# Varying a minibinder against a bacterial nucleotidyl transferase domain protein

The target is a bacterial polymerase nucleotidyl transferase domain-containing protein.

Target sequence: MEGLEKVVQELRVNSIEGEIWIDGSFVTEKMNPEDVDLVLRIAAQFYENATQTRREAVNWLASNLRNTHLCHSYYFMEWPEDHTNYWVGQYMYNYWMRQFGFSRSNEMKGIPVVVL

Starting binder sequence: MSADIIVLIQLFQMFMNRHPDDEDVKVQAQRFIESVRKFREDEDEDEEIRELAKAMLRFATENDDEEFKELVKQFIRSYPKDTDDYELYLLLQ

Structure prediction before any mutation:
């Protein structure tokens, strides 16, 4: 709980806009760090128009936060349909949806989302 | 900084998630991420893009992850770069 809340607070303090998807057991008070994954879904235009400080906050998620925040953290970006990178954003969305939206027994489950 | 290096980082994050027990992948990803976090916008990104791409293709090959290897090739080939990097040329074959 504390690690995830610190990640959310750091992103909010830096005025990051997007969605944080959460995977793993977040209902238990004694979380196993290996059970908590998060991914930030962010618009590429937001990142490209951001100050250096905001870009650093986003890239900070790709650092190793396991020891300090007990999270495996990731991000992916989405581009507009007419952009050459549109296919990358769509591929990443589907990848993380499959990782977060299904259990280990391949059953569909809901994805907790924090909107920034 | 070019959005292309950020796309490559996203691909590397996905590769790490697909192979969580590969400590060499984790070490290289951390080193690259630290370099990118310190990267200023007026620095040359082409070398970083090439080195990240080569690392991804080598690790995909070593781990027999054909699906991921083809995804990385698709991205690199869509990146319009004329380069003299012979190792990258071989890896893209």
């Amino acid at each position: 709980m504390e690690g995830l809340e610190k990640v959310v607070q750091e992103l909010r303090v830096n005025s990051i806009e997007g969605e944080i998807w959460i995977d793993g057991s977040f209902v238990t008070e004694k979380m196993n760090p290996e059970d908590v994954d998060l991914v930030l879904r962010i618009a590429a235009q937001f990142y490209e128009n951001a100050t250096q400080t905001r870009r650093e906050a986003v890239n900070w998620l790709a650092s190793n936060l396991r020891n300090t925040h007990l999270c495996h953290s990731y991000y992916f970006m989405e581009w507009p349909e007419d952009h050459t990178n549109y296919w990358v954003g769509q591929y990443m969305y589907n990848y993380w949806m499959r990782q977060f939206g299904f259990s280990r027994s391949n059953e569909m489950k809901g994805i907790p989302v924090v909107v920034l | 900084m070019s959005a292309d290096i950020i796309v490559l980082i996203q691909l590397f994050q996905m590769f790490m998630n697909r192979h969580p027990d590969d400590e060499d992948v984790k070490v290289q990803a951390q080193r690259f991420i630290e370099s990118v976090r310190k990267f200023r916008e007026d620095e040359d990104e082409d070398e970083e893009i090439r080195e990240l791409a080569k690392a991804m293709l080598r690790f995909a090959t070593e781990n027999d992850d054909e699906e991921f290897k083809e995804l990385v090739k698709q991205f690199i080939r869509s990146y319009p770069k004329d380069t003299d990097d012979y190792e990258l040329y071989l890896l893209l074959q």

All structures here are computed, and every verdict on binding comes from assessing those models rather than from measurement.

## 1. Q10N/Q13N

On binder helix 1, Q10 and Q13 hydrogen-bond to the backbone of target M77 and Y75, respectively. Would Q10N/Q13N hurt how the binder sticks?

Prediction: Yes, badly, and no reliable binding arrangement emerges. Shortening both side chains at once may put that backbone out of reach. The starting design remains the template, the best so far.

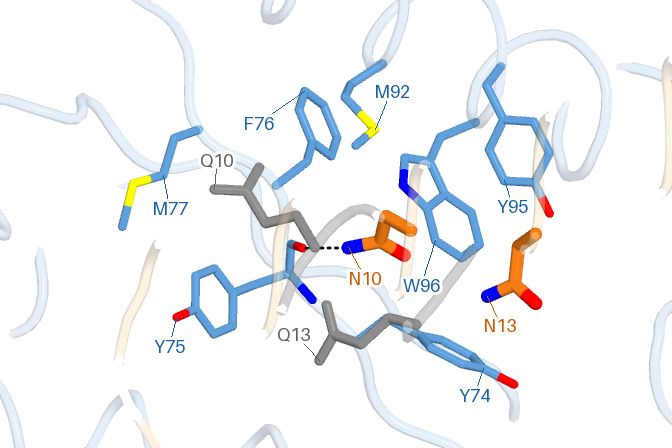
Q10N/Q13N near target Y74, Y75, F76 and M77, with old side chains gray, new ones orange and target residues blue. Dashes in these pictures mark polar contacts in a single prediction; the text goes by what most predictions agree on, which may be fewer bonds.

## 2. M14S/F75Q

Binder M14 rests against target Y91, M92 and Y95, while binder F75, on helix 4, grazes target W87. What would you expect from M14S/F75Q?

Prediction: Much weaker binding, with no convincing placement. Both mutations trade hydrophobic bulk for a polar group, probably a poor match for this aromatic surface.

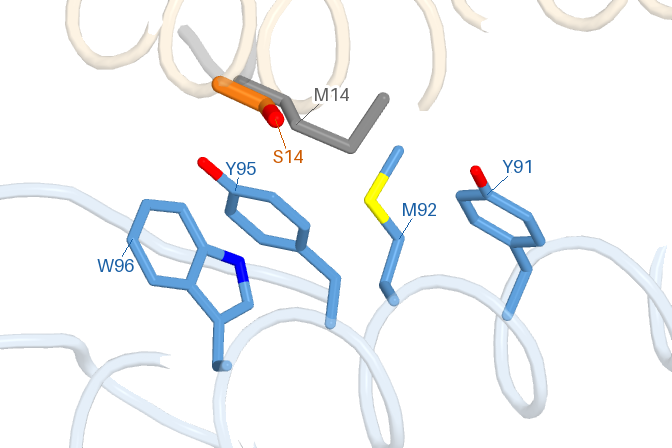
M14S, overlaid on the earlier design's pose, near target Y91, M92 and Y95.

## 3. R18Y/E41R

Binder R18 lies against target Y95, and the binder's loop residue E41 has no lasting contact. Is R18Y/E41R going to bind worse?

Prediction: Yes, far worse, and its position on the target becomes uncertain. A rigid ring may fit poorly beside target Y95, though the charge reversal could also matter.

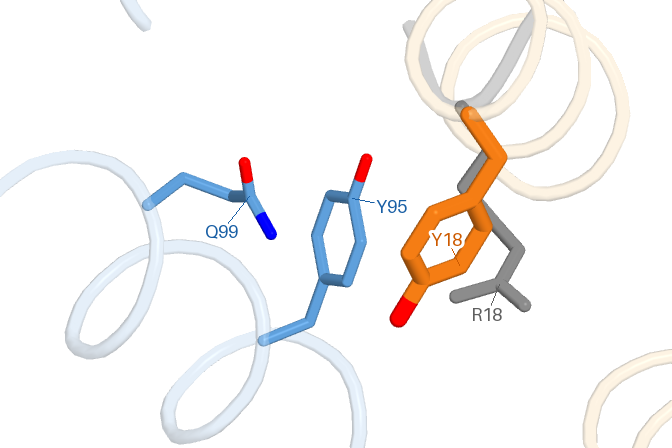
R18Y near target Y95 and Q99.

## 4. Q13E/I33L

Binder Q13 touches target Y74 and bonds to the Y75 backbone. On binder helix 2, I33 meets target A62. Should Q13E/I33L go into affinity maturation?

Prediction: No; it seems to undermine binding severely, leaving no dependable model of the complex. Glutamate lacks glutamine's hydrogen-bond donor and adds a charge, either of which might be costly here.

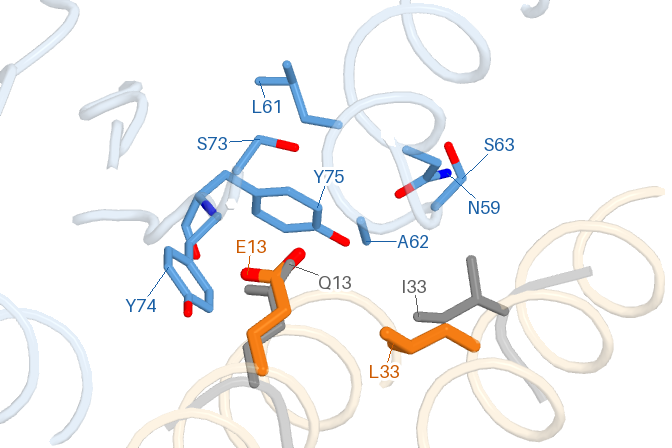
Q13E/I33L, overlaid on the earlier design's pose, near target A62, Y74 and Y75.

## 5. A3S/N17H

Binder A3 brushes target E48 and W79. Binder N17 sits among target Y74, Y95 and W96, hydrogen-bonding to Y95. Would A3S/N17H weaken their hold?

Prediction: No, it should help. Binder S3 meets target W79 and bonds to N85, while binder H17 keeps the old contacts and adds target Q99. A polar ring plausibly suits these aromatic neighbours, but either mutation could supply the gain. This becomes the template.

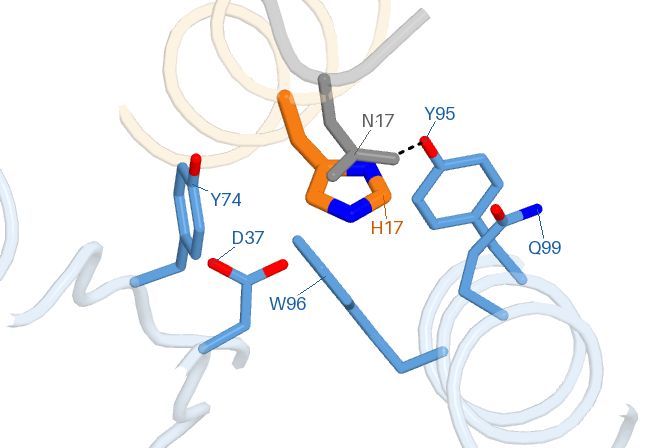
N17H among target Y74, Y95, W96 and Q99.

## 6. S3V/Q13V

Binder S3 bonds to target N85, and in this template binder Q13 leans on target Y74. What should S3V/Q13V do?

Prediction: Expect much weaker binding. The valines still touch target E48, W79 and Y74, but the N85 bond disappears and binder I9 and I33 lose contacts. Both sites may prefer polar side chains, and valine is also a poor helix former.

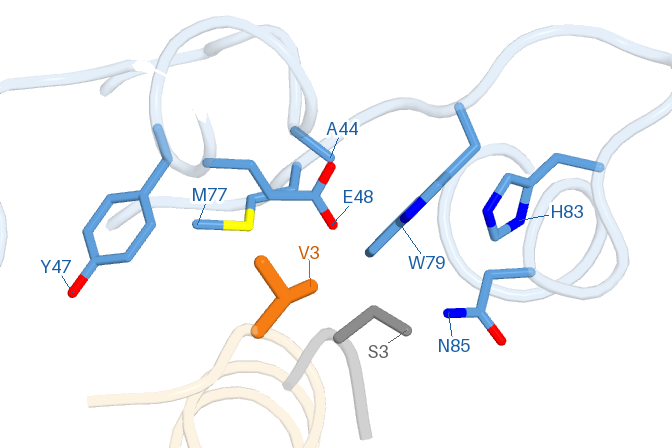
S3V near target E48, W79 and N85.

## 7. I6V/Q30N

Binder I6 nestles against target Y47, M77 and W79, while binder Q30 has no persistent partner. Will I6V/Q30N bind worse?

Prediction: No, about equally, so the template stands. Binder V6 loses target W79 but keeps Y47 and M77, apparently enough hydrophobic contact. Binder N30 only skims target A62 and N64.

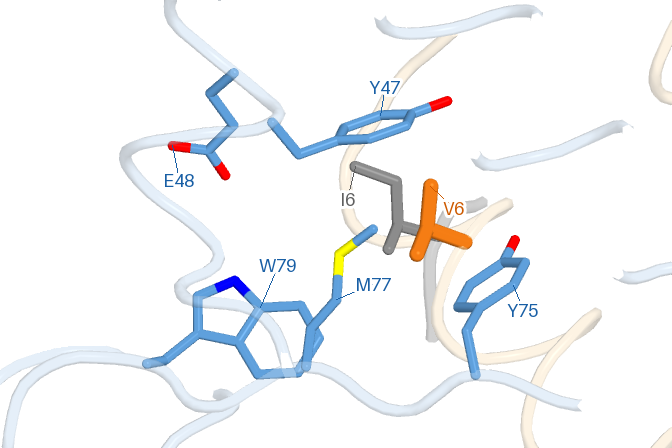
I6V near target Y47, M77 and W79.

## 8. R18I/I33M

Binder R18 contacts target Y95, and binder I33 contacts target N59 and A62. Is R18I/I33M worth taking forward?

Prediction: No; it seems to weaken binding. Binder I18 retains target Y95, but binder M33 loses A62. Further away, binder S3 swaps target W79 and N85 for a bond to E48, and binder F75 leaves target W87, suggesting a subtly shifted fit.

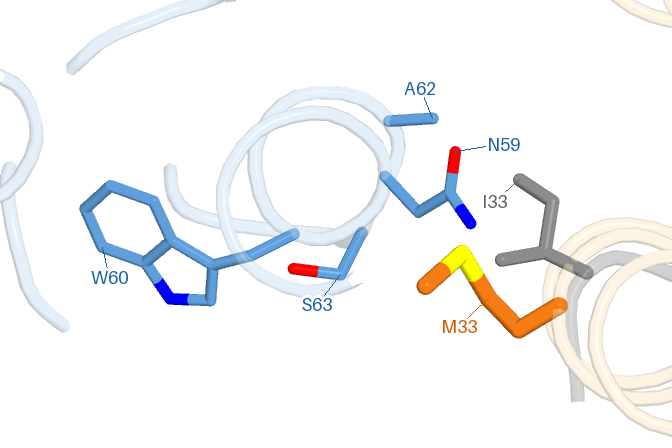
I33M near target N59 and A62.

## 9. R18D/R37N

Binder R18 lies on target Y95, and R37, on binder helix 2, lies on target E56. Would R18D/R37N hurt binding?

Prediction: No, likely no real effect, and the template is unchanged. Binder D18 and N37 hydrogen-bond to target Y95 and N59, respectively. These gains may be offset as binder M14 and H17 lose packing against target M92 and Y95.

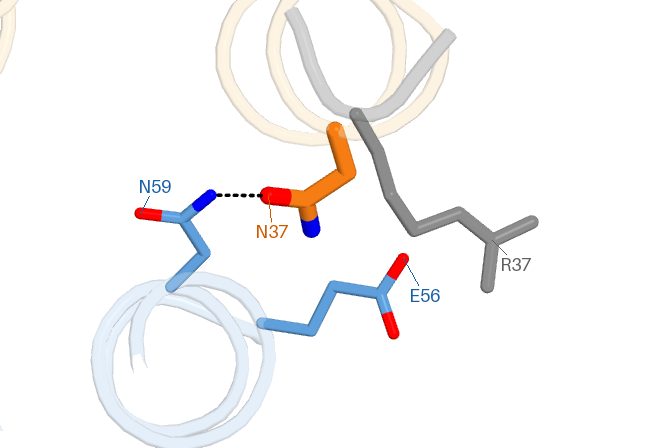
R37N near target E56 and N59.

## 10. V36T/F75Y

Binder V36 makes no regular contact, while binder F75 sits against target W87. What would you expect from V36T/F75Y?

Prediction: Roughly unchanged binding, so neither mutation is kept. Binder Y75 preserves the aromatic contact with target W87, and binder T36 hardly reaches target N59. The added hydroxyls seem to contribute little.

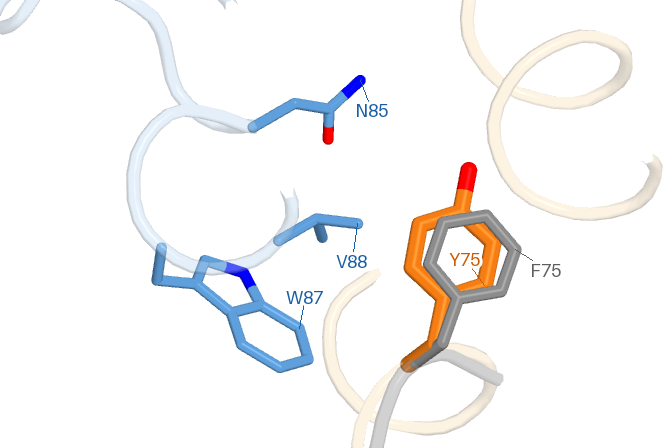
F75Y near target W87.

## 11. I9L/Q10L

Binder I9 touches target Y75. Binder Q10 spans target Y75, F76, M77 and W79 and bonds to the M77 backbone. Does I9L/Q10L bind worse?

Prediction: No, about equally, and the template stays. Binder L9 loses its contact. Binder L10 gives up the hydrogen bond but adds target M92, so hydrophobic packing may compensate.

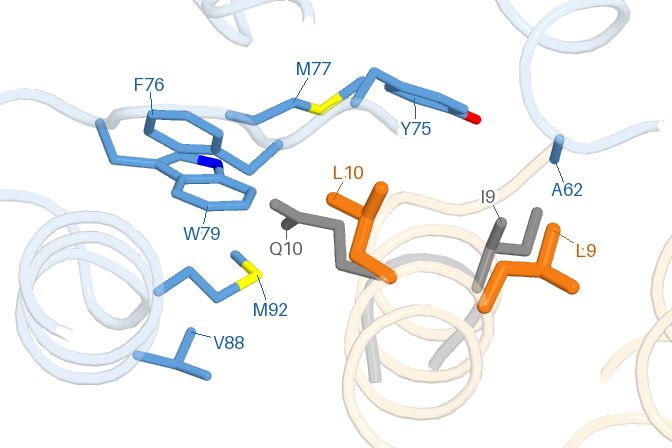
I9L/Q10L near target Y75, F76, M77 and M92.

## 12. Q13Y/M14G

Binder Q13 adjoins target Y74, and binder M14 covers target Y91, M92 and Y95. Should Q13Y/M14G go into affinity maturation?

Prediction: No; it appears very damaging. Binder Y13 reaches target A62, Y74 and Y75, but binder G14 offers only a backbone bond to target Y95. Binder L11 and L71 also lose contacts. Glycine probably leaves a hydrophobic gap and may loosen the helix.

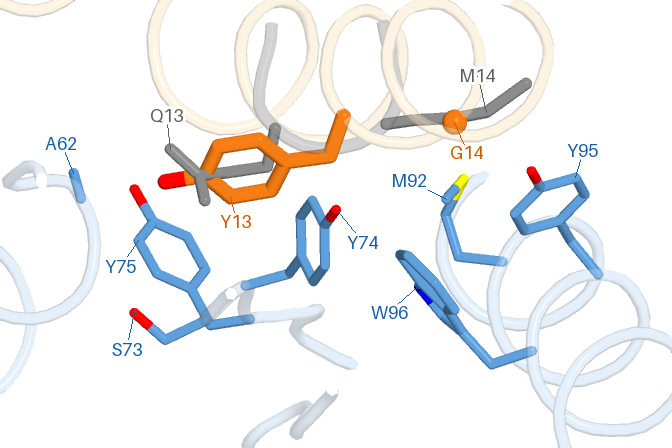
Q13Y/M14G near target Y74, Y75, M92 and Y95.

## 13. Q10N/R37N

Binder Q10 bonds to the target's M77 backbone, and binder R37 contacts target E56. Would Q10N/R37N hurt how the binder sticks?

Prediction: No, it should help, and this becomes the template. Binder N10 keeps the backbone bond and touches target M92, while binder N37 bonds to target Y47 and R55. Both mutations appeared earlier without a gain, so their effects seem to depend on the surrounding sequence.

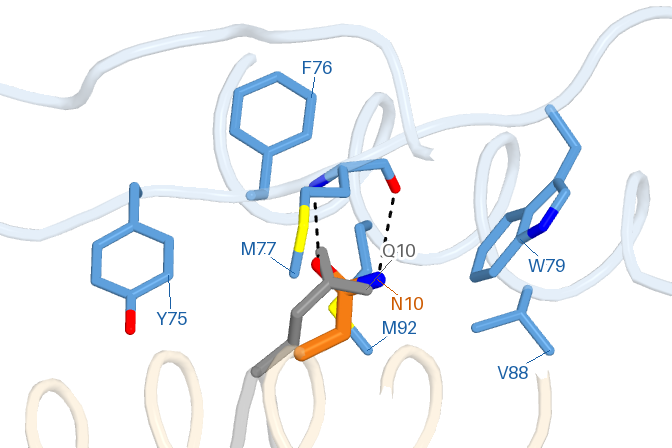
Q10N near target F76, M77 and M92.

## 14. I6L/Q13N

Binder I6 now meets target A44, Y47, M77 and W79. Binder Q13 bonds to target Y75, including its backbone. What should I6L/Q13N do?

Prediction: Expect similar binding, leaving the template in place. Binder L6 adds target E48, and binder N13 keeps the backbone bond. Asparagines at both 10 and 13 fare badly in variant 1, so other mutations present here may make up for their shorter reach.

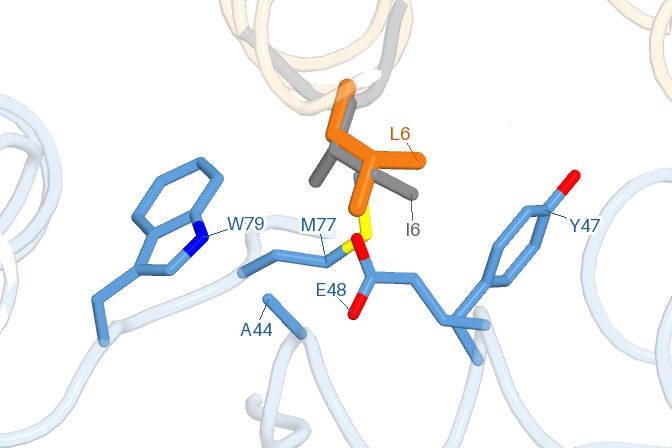
I6L near target Y47, E48, M77 and W79.

## 15. R18F/E67A

Binder R18 flanks target Y95, and E67, on binder helix 4, hydrogen-bonds to target Y91. Is R18F/E67A going to bind worse?

Prediction: Yes, far worse, with no trustworthy docking arrangement. Alanine cannot make the bond to target Y91, and a ring at binder position 18 again accompanies a steep drop. Either could be responsible.

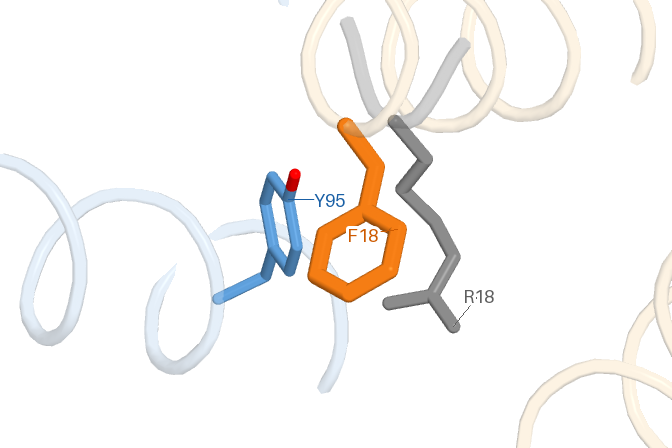
R18F beside target Y95.

## 16. I6M/K38R

Binder I6 occupies the patch around target Y47, M77 and W79, while binder K38 just reaches target Q52. Is I6M/K38R worth taking forward?

Prediction: It is optional; binding seems unaffected, and the template stays. Binder M6 exchanges target A44 for E48, and binder R38 finds no stable partner. The patch appears to accept several hydrophobic shapes.

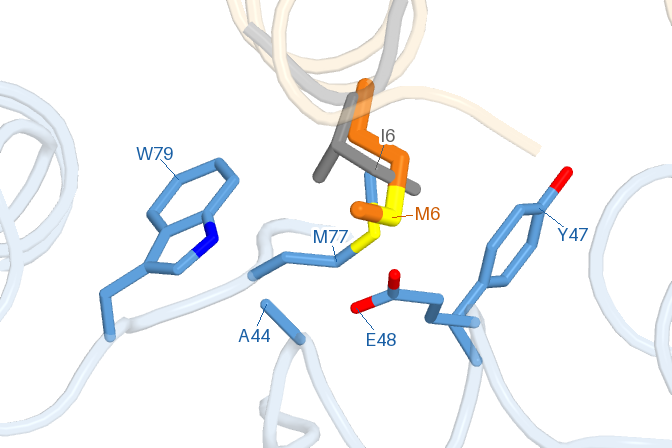
I6M near target Y47, E48, M77 and W79.

## 17. V7A/Q74K

Binder V7 touches target W79, N85 and V88, and binder Q74 rests on target W87. Would V7A/Q74K hurt binding?

Prediction: No, it should help, and both mutations are kept. Binder A7 retains target W79 and V88, and binder K74 retains W87. Binder S3 and D4 gain bonds to target N85, and binder N10 gains one to the target's Y75 backbone. Alanine may let helix 1 settle closer, though lysine's share is unknown.

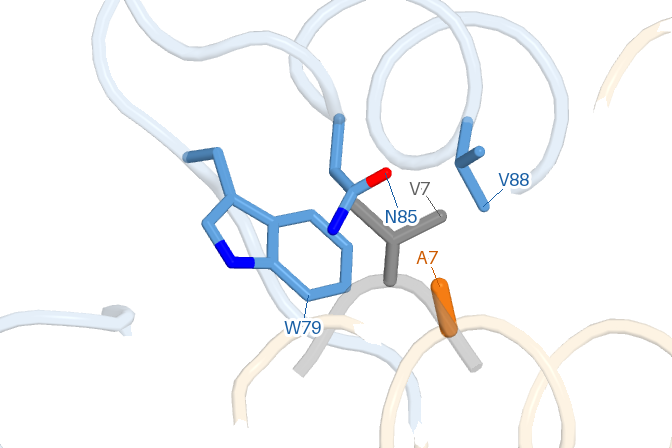
V7A near target W79, N85 and V88.

## What the target wants

The best design is variant 17, carrying A3S/V7A/Q10N/N17H/R37N/Q74K, and it is predicted to bind far better than the start.

Final binder sequence: MSSDIIALINLFQMFMHRHPDDEDVKVQAQRFIESVNKFREDEDEDEEIRELAKAMLRFATENDDEEFKELVKKFIRSYPKDTDDYELYLLLQ

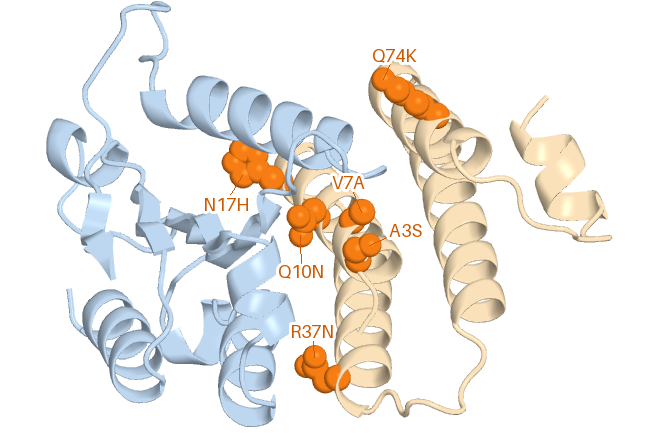
The final complex, with the target pale blue, the binder pale orange and side chains that differ from the start as orange spheres.

Binder helix 1 carries most of the interface. The predictions favor serine at position 3 near target N85, a hydrophobic residue at 6 against target Y47 and M77, and a small one at 7 beside target W79 and V88. They favor amides at 10 and 13 for the target's Y75–M77 backbone, although leucine is tolerated at 10. Methionine at 14 and histidine at 17 suit the aromatic surface around target Y95.

Elsewhere on the binder, the models favor I33 by target A62, N37 by target N59, E67 by target Y91, and K74 and an aromatic residue at 75 against target W87.

The predictions argue against serine or glycine at binder position 14, glutamate, valine or tyrosine at 13, and aromatic residues or isoleucine at 18. Every variant pairs two mutations, so these preferences remain inferences.